# Fitting a minibinder to an IS110 family transposase

A protein surface rich in lysine and arginine poses a chemical problem. Its charges invite salt bridges, but they sit on flexible side chains that are already well solvated, and a binder has to make up for the water it displaces. The site considered here, on a bacterial IS110 family transposase, mixes such basic residues with aromatic and other nonpolar ones.

Target sequence: MSTKSFGCIQLTYLINNSKDMQDLSTKQHFVGCDVSKDTLDLALYQPKTDYRKFEHVQISNDTEGFKQLLQWLKARKIKKNEVAIAFEHTGAYSIALAEWLHKKKITFNMLHPLDVKNACSRGRNKTDEVDAKFIADYAYTMREKLAPSGPEPKNIKHLRELRNERDLCVRCRASYLCQIKVQTEAQTIARMHKMVDFMTVQIHQIEEEIKKIIAADETIATNYHLLISIPGIGMVNAVNTIVATGNFTRFQTSRQYAKFCSVSPMAVQSGTSVHSGNHVCKKGHNELKATLSEAARSAIIHDPQLRHYYQRKRSQGKSHGCVMNAVKFKLICRMFAVIKRQQPYVNTECYRG

Starting minibinder, 86 residues: MRPLTDAELEQLIDELVENLDEAGDDEDNQDDALENLQLEVSTKEDAVRLLRIARAAGTPRGRKAYRHFSRWTLRNGLLTAEEVER

The two are predicted to dock like this:
Amino acid sequence: MSTKSFGCIQLTYLINNSKDMQDLSTKQHFVGCDVSKDTLDLALYQPKTDYRKFEHVQISNDTEGFKQLLQWLKARKIKKNEVAIAFEHTGAYSIALAEWLHKKKITFNMLHPLDVKNACSRGRNKTDEVDAKFIADYAYTMREKLAPSGPEPKNIKHLRELRNERDLCVRCRASYLCQIKVQTEAQTIARMHKMVDFMTVQIHQIEEEIKKIIAADETIATNYHLLISIPGIGMVNAVNTIVATGNFTRFQTSRQYAKFCSVSPMAVQSGTSVHSGNHVCKKGHNELKATLSEAARSAIIHDPQLRHYYQRKRSQGKSHGCVMNAVKFKLICRMFAVIKRQQPYVNTECYRG
Amino acid sequence: MRPLTDAELEQLIDELVENLDEAGDDEDNQDDALENLQLEVSTKEDAVRLLRIARAAGTPRGRKAYRHFSRWTLRNGLLTAEEVER
């Protein structure tokens, strides 16, 4: 399209508004939701009620909790078509809620964290209940400028499904390869090799389909090529990142995405880190961590700057895992830099005058 | 290369301060935070603008970002003293 650019954060907001032209002003009830790993804090905004008396409830961040959300609304005689649910677009923890609300045809808006942060001139060090009330108030106040969030774009969903199918084939092939190593019966080995060959063919076909989807969508293709311009980032890592970020619409900053991936911004010894924070990831996060680890290993091989960083930290006594975590964070920063600037990766030796 | 917007620079300032807060007094971790910022601010013009915005904010967080990043740019030869003050 044109060279007009507001950055990834503002572009996402403008696209939603221009495409739908619908807003939240027709809704009678607004619920703010502060999304955490295991819990959701809900605050019901009621325009004719004392602001300080917003109703609040905490529910689990899973399907059982989502059912409790419906019961909570029903108990208050709020119909699904009368309410808008608002929450920050802060990562994987909000994706399940967004998909569930979409499936239930409940209107919601995934707020850009930067927009919410800029609207809040006061500190954000209050309780989760206070944050949920602020989000509810923000959504109500801005209701004429907020559009309903849409479902996952079809091409992103398709890439995610293909990536998942590829991952399954890769795991199955690896399992057969491991079994072949311990087998002695020739017929068993021969059959297992046939399965390995079959999975290899499937993986190649899936990769060709992925390439076709990327090529067919200009914004995905552009971001894909920007990502692979970074030493250490290949097709698998780039696709995983595009899927996880919704083509860079679900995270505004590298720090937000790093938290989603359970990647610390610096090389910290495991004994000094918060233990509960290090194993937040399940299922989909495990695949992201694995591909980031592969990218980091490739980067220290192919990028002298990151290799020297690795060597320096190791000479300081930092463990391999600790240093590789910091390298992953640096790669995430590079990803967001190329996306924000819409320009291929450039070595940061010296600033150009 | 496209210059960063003021909003993007303000966001990077906030993230630097958050990372510096996590680093505490650990100078090696502070350097990591500053190096990570440098990766995202790749032109002299954007670096100068970042410093100007941080100073103009008139807040403790802005002063912290200015102090640490200006020192980093001087120590590593990325900006001159005149450019830091601009």

All structures and binding outcomes here are computed predictions, not measurements. Each round mutates the template, meaning the best design so far, and is judged against it. Mutations are always in the binder, and every residue numbered above 86 belongs to the target.

## Helix 2 along the target

Is the Asp32Gly variant predicted to bind less well than the template? Yes, far less well. In helix 2, Asp32 forms a salt bridge with target Lys313, hydrogen-bonds to Tyr309 and rests against Met266. The glycine variant cannot be placed reliably on the target. Removing the side chain probably costs those interactions, and glycine may also loosen the helix.

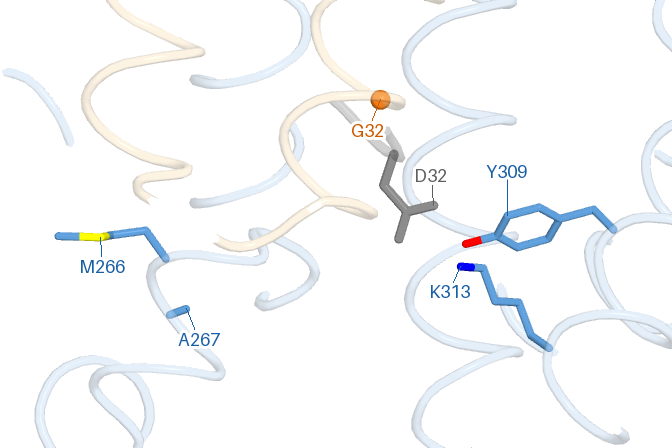
Asp32Gly, with the old side chain in gray, the new residue in orange, and target Met266, Ala267, Tyr309 and Lys313 in blue. Only one of the repeated predictions is pictured each time, with dashes for its possible hydrogen bonds; the description keeps to bonds found in a majority of the models.

Does Glu35Asp improve predicted binding, or is it a liability? It is a serious liability. One turn along, Glu35 pairs with target Arg312 and Lys330. Aspartate keeps the charge but is a methylene shorter, so reach may be the issue, although the variant gives no dependable complex to inspect.

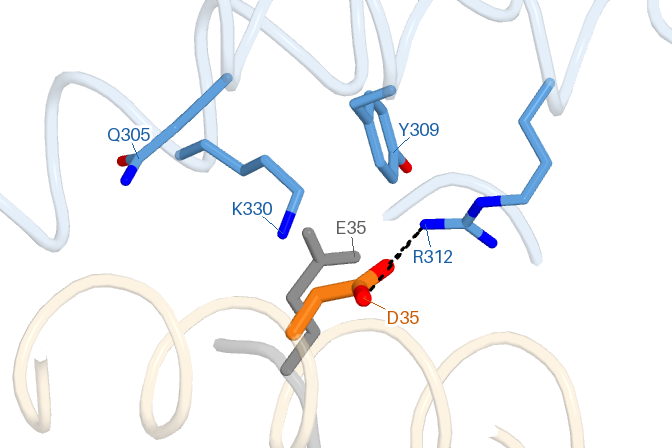
Glu35Asp beside target Gln305, Tyr309, Arg312 and Lys330.

Does Leu39Asp raise, lower or preserve computed binding? It lowers it. Near the end of helix 2, Leu39 lies against target Lys330 and Thr348. Aspartate instead forms a salt bridge with Arg334 and a hydrogen bond to Thr348, which apparently do not repay the packing this short, charged side chain gives up.

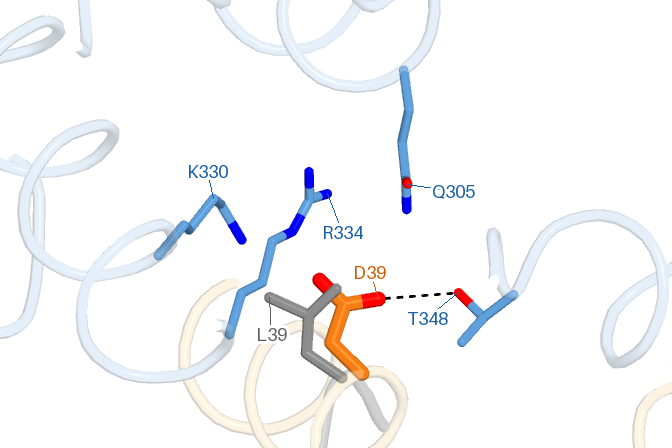
Leu39Asp among target Gln305, Lys330, Arg334 and Thr348.

## The N-terminal loop and the first two helices

Would Leu4Val be expected to strengthen the binder's grip? No, it weakens the predicted grip. Leu4, in the N-terminal loop, only grazes target Arg341, and the valine variant has no trustworthy placement. So slight a contact does not explain the loss.

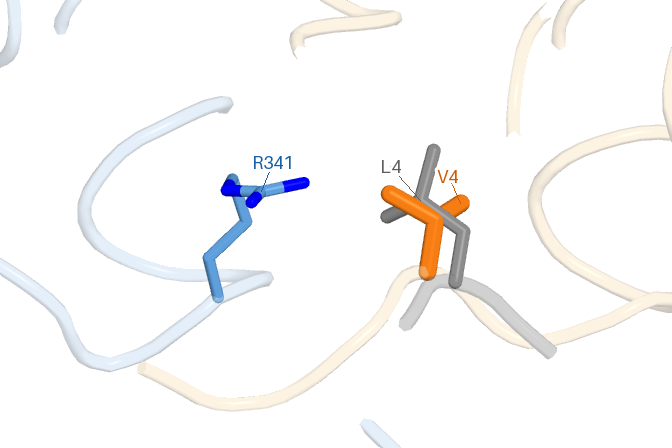
Leu4Val near target Arg341, with the variant overlaid on the earlier design's pose.

Is Asp31Glu worth synthesizing if the goal is tighter binding? Likely so: predicted binding is far better. Asp31 in helix 2 has no lasting partner, whereas glutamate forms a salt bridge with target Arg312, although binder Asp28 loses its pairing with Lys313. The extra methylene seems to bring the charge within range. This variant becomes the template.

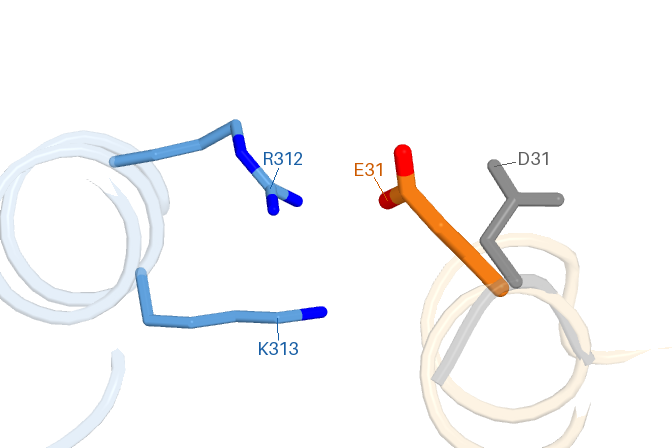
Asp31Glu with target Arg312 and Lys313.

Is the Asn19Tyr variant modelled to bind less well than this template? Yes, much less well. Asn19 in helix 1 hydrogen-bonds to target Arg255 and touches Pro265. Tyrosine lies against both and against Phe329, but the hydrogen bond disappears and binder Ala23 leaves Met266. The ring may be too bulky for this spot.

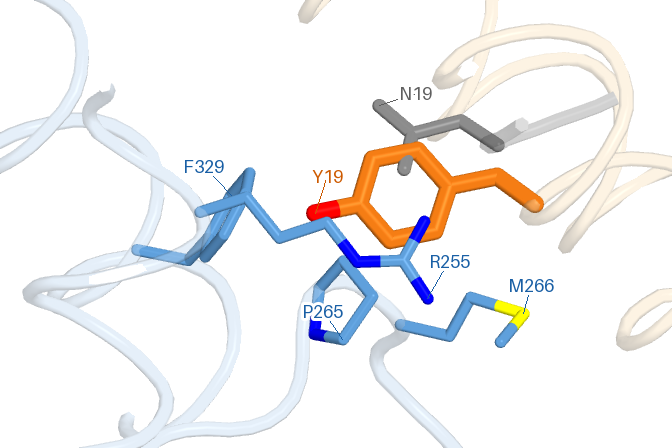
Asn19Tyr beside target Arg255, Pro265, Met266 and Phe329.

Do Gln38Leu and Leu39Tyr together improve computed binding, or are they a liability? They improve it. Leu38 keeps glutamine's contact with target Tyr351 while giving up a hydrogen bond to the Thr348 backbone. Where Leu39 meets Lys330 and Cys333 in the template, tyrosine spreads across Gln305, Leu306, Lys330 and Arg334. Binder Arg2 also gains hydrogen bonds to Arg341 and Gln343. Broader packing is a plausible cause, but neither mutation can be credited alone. Both join Glu31 in the template.

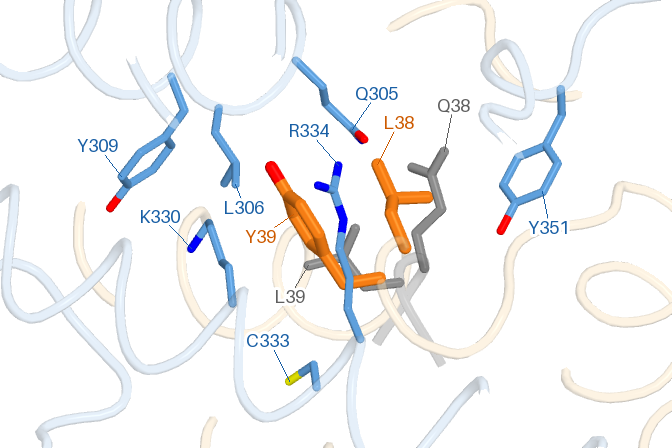
Gln38Leu and Leu39Tyr with target residues including Gln305, Leu306, Lys330, Arg334 and Tyr351.

Does combining Asp28Glu with Glu31Asn raise, lower or preserve predicted binding? It lowers it sharply. Position 28 trades a contact with target Lys318 for salt bridges to Arg312 and Lys313 and a hydrogen bond to Gln316. In the current template those salt bridges belong to Glu31, and Asn31 holds nothing steadily. Glu28 seems a poor substitute, though the mutations' effects cannot be separated.

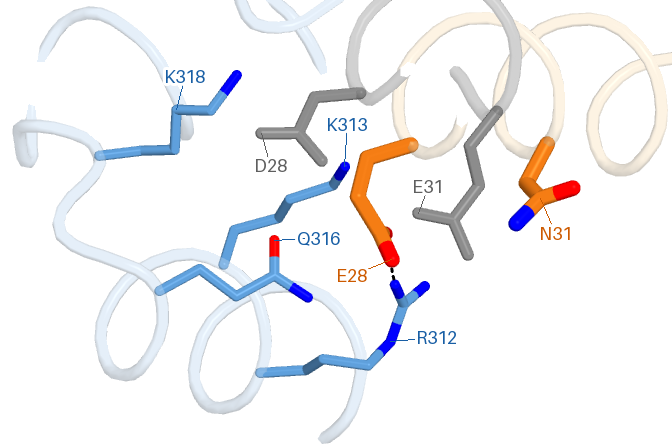
Asp28Glu and Glu31Asn with target Arg312, Lys313, Gln316 and Lys318.

## The target's C-terminal tail and the binder's first helix

Would Leu78Phe strengthen the modelled grip? No, it greatly weakens it. Both side chains at this loop position lean on target Tyr351, so the local contacts do not explain the result. Elsewhere, binder Arg2 loses contacts with Arg341 and Gln343 while helix 2 gains others, perhaps because the ring alters how the binder sits.

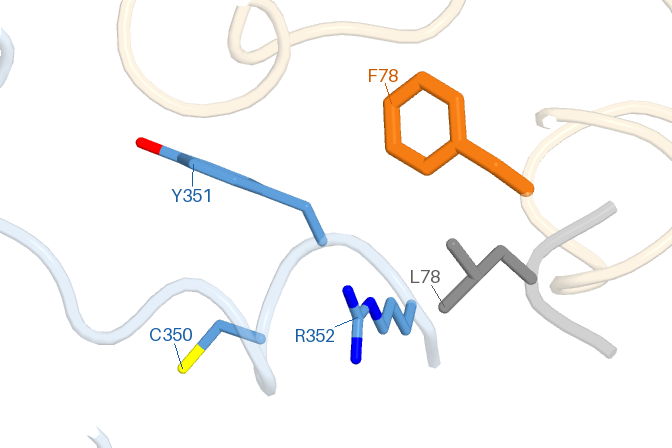
Leu78Phe beside target Cys350, Tyr351 and Arg352.

Is a variant with Glu15His and Thr43Val worth making for tighter binding? No, it is predicted to bind far worse. Glu15 in helix 1 hydrogen-bonds to target Thr253 and the Arg255 backbone, while histidine merely rests on Thr253. Loop position 43 only skims the target before and after. The binder shifts, and its Glu22 and Ala23 leave Met266. The lost hydrogen bonds may contribute, but either mutation could be responsible.

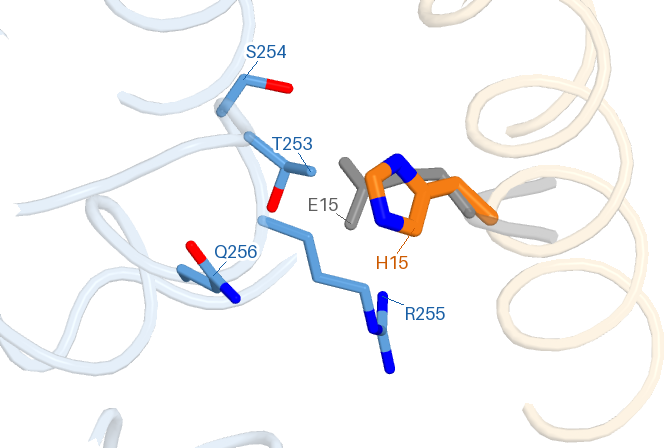
Glu15His with target Thr253, Ser254, Arg255 and Gln256.

Is the Asn76Glu variant expected to bind less well than the template? Yes, by a wide margin. Asn76 in helix 4 has no regular target contact, and Glu76 hydrogen-bonds to Arg352 through its own backbone, so the new charge finds no partner. Binder Arg2, Glu22 and Glu35 lose contacts as others form, leaving no clear cause.

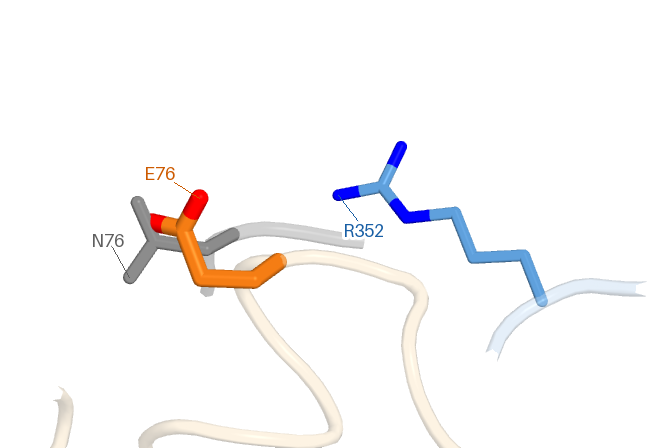
Asn76Glu near target Arg352.

## Helix 2 and its neighbours

Does Ser42Pro improve predicted binding, or is it a liability? Neither; it is about neutral. In the loop after helix 2, the Ser42 backbone hydrogen-bonds to target Thr348. Proline instead sits against Arg341, which loses its salt bridge with binder Asp46. Gains and losses may cancel, and the template keeps serine.

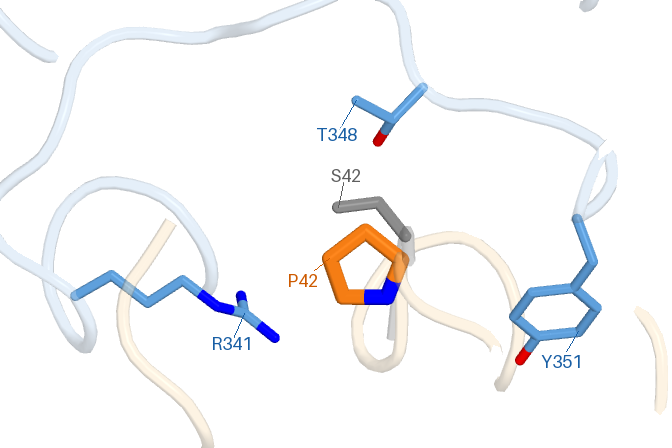
Ser42Pro among target Arg341, Thr348 and Tyr351.

Does Glu31Asp raise, lower or preserve computed binding? It lowers it greatly. Glu31 pairs with target Arg312 and Lys313, while aspartate makes no stable contact. Binder Asp28 takes over those partners without rescuing the design, and Arg2 loses contacts. This reversal supports the inference that length matters at position 31.

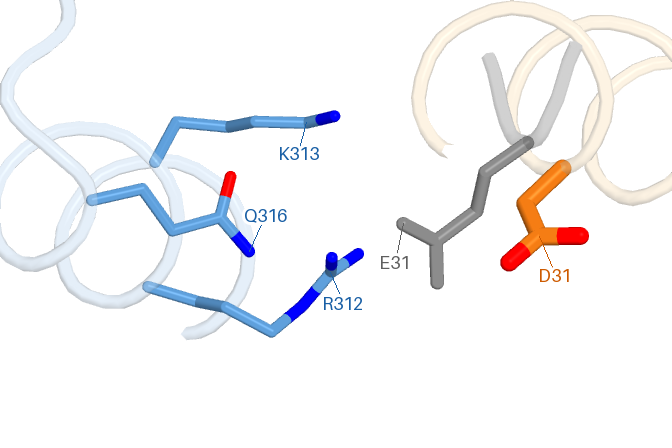
Glu31Asp with target Arg312, Lys313 and Gln316.

Would Lys44Arg with Ala47Arg strengthen the predicted grip? No, it becomes far weaker. In helix 3, Lys44 lies along target Tyr351 and Arg352, and Ala47 nestles against Tyr351. Arg44 finds no steady partner and Arg47 only brushes the tyrosine. Bulky cations may fit poorly beside this tail, though neither is tested alone.

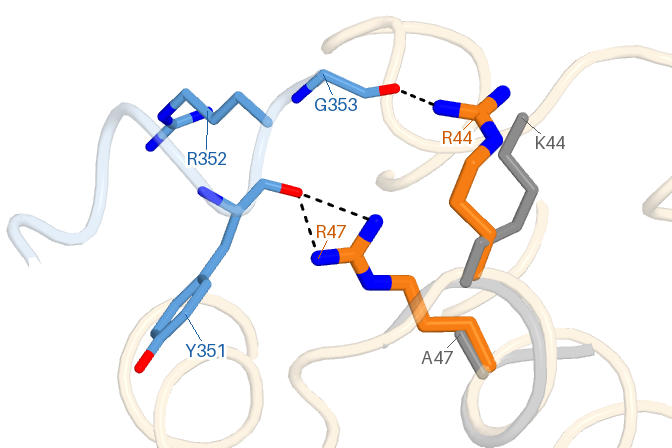
Lys44Arg and Ala47Arg near target Tyr351, Arg352 and Gly353, with the old binder overlaid on the new pose.

Does a variant with Glu18Leu and Glu31Trp merit synthesis if tighter binding is the goal? No, its predicted binding is far worse. Leu18 in helix 1 touches target Arg255 as glutamate does, but Trp31 loses the salt bridges to Arg312 and Lys313 and scarcely meets Arg312. Given the other rounds at position 31, that loss is the likelier cause.

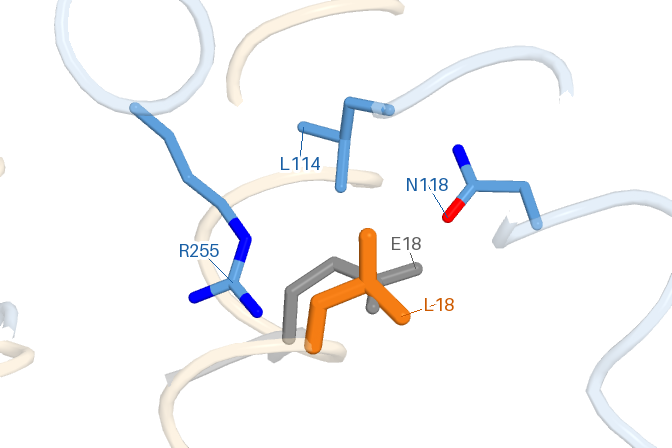
Glu18Leu beside target Leu114, Asn118 and Arg255.

Is the Glu35Gln variant predicted to bind less well than the template? Yes, far less well. Glu35 forms a salt bridge with target Arg312 and lies against Tyr309 and Lys330, whereas glutamine only grazes them. Glutamine keeps the length and aspartate keeps the charge, so this position appears to need both.

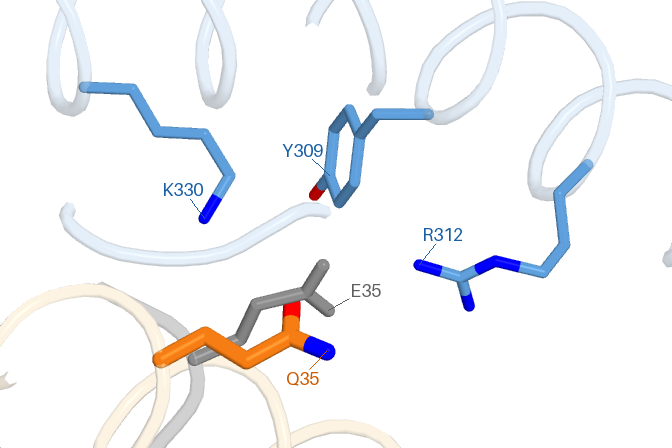
Glu35Gln with target Tyr309, Arg312 and Lys330.

Do Glu15Ser and Tyr39Glu improve modelled binding, or are they a liability? Neither; it stays about the same. Ser15 touches target Arg255 but lacks glutamate's hydrogen bonds. Glu39 exchanges tyrosine's broad contact for packing against Cys333 and Arg334, with a salt bridge to the latter. Each mutation may be harmless, or one may offset the other. The template is unchanged.

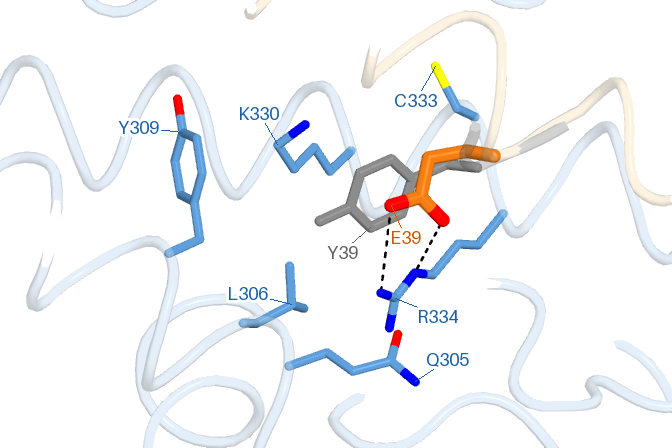
Tyr39Glu among target Gln305, Leu306, Tyr309, Lys330, Cys333 and Arg334.

## The whole interface

The best design carries Asp31Glu, Gln38Leu and Leu39Tyr, and is predicted to bind far better than the start, with a confidently modelled interface.

Its sequence: MRPLTDAELEQLIDELVENLDEAGDDEDNQEDALENLLYEVSTKEDAVRLLRIARAAGTPRGRKAYRHFSRWTLRNGLLTAEEVER

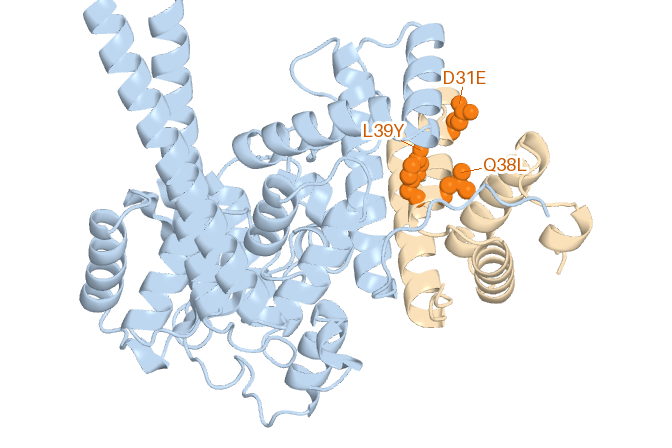
The final complex, with the target pale blue, the binder pale orange, and the side chains changed by Asp31Glu, Gln38Leu and Leu39Tyr as orange spheres.

The predictions favor an acidic face on helix 2, with Glu31, Asp32 and Glu35 meeting target Tyr309, Arg312 and Lys313. Positions 31 and 35 appear to need glutamate's reach as well as its charge. Leu38 and Tyr39 are favored as a pair. Position 39 seems to want a side chain long enough to pack, since glutamate is tolerated alongside Ser15 while aspartate fares worse than leucine.

Around that helix, the predictions favor keeping small, polar Asn19 by target Arg255, leucine at positions 4 and 78, asparagine at 76, and Lys44 with compact Ala47 against Tyr351. They argue against shortening or neutralizing the central acids, adding bulk at position 19 or around Tyr351, and assuming that a new salt bridge is enough to improve a design.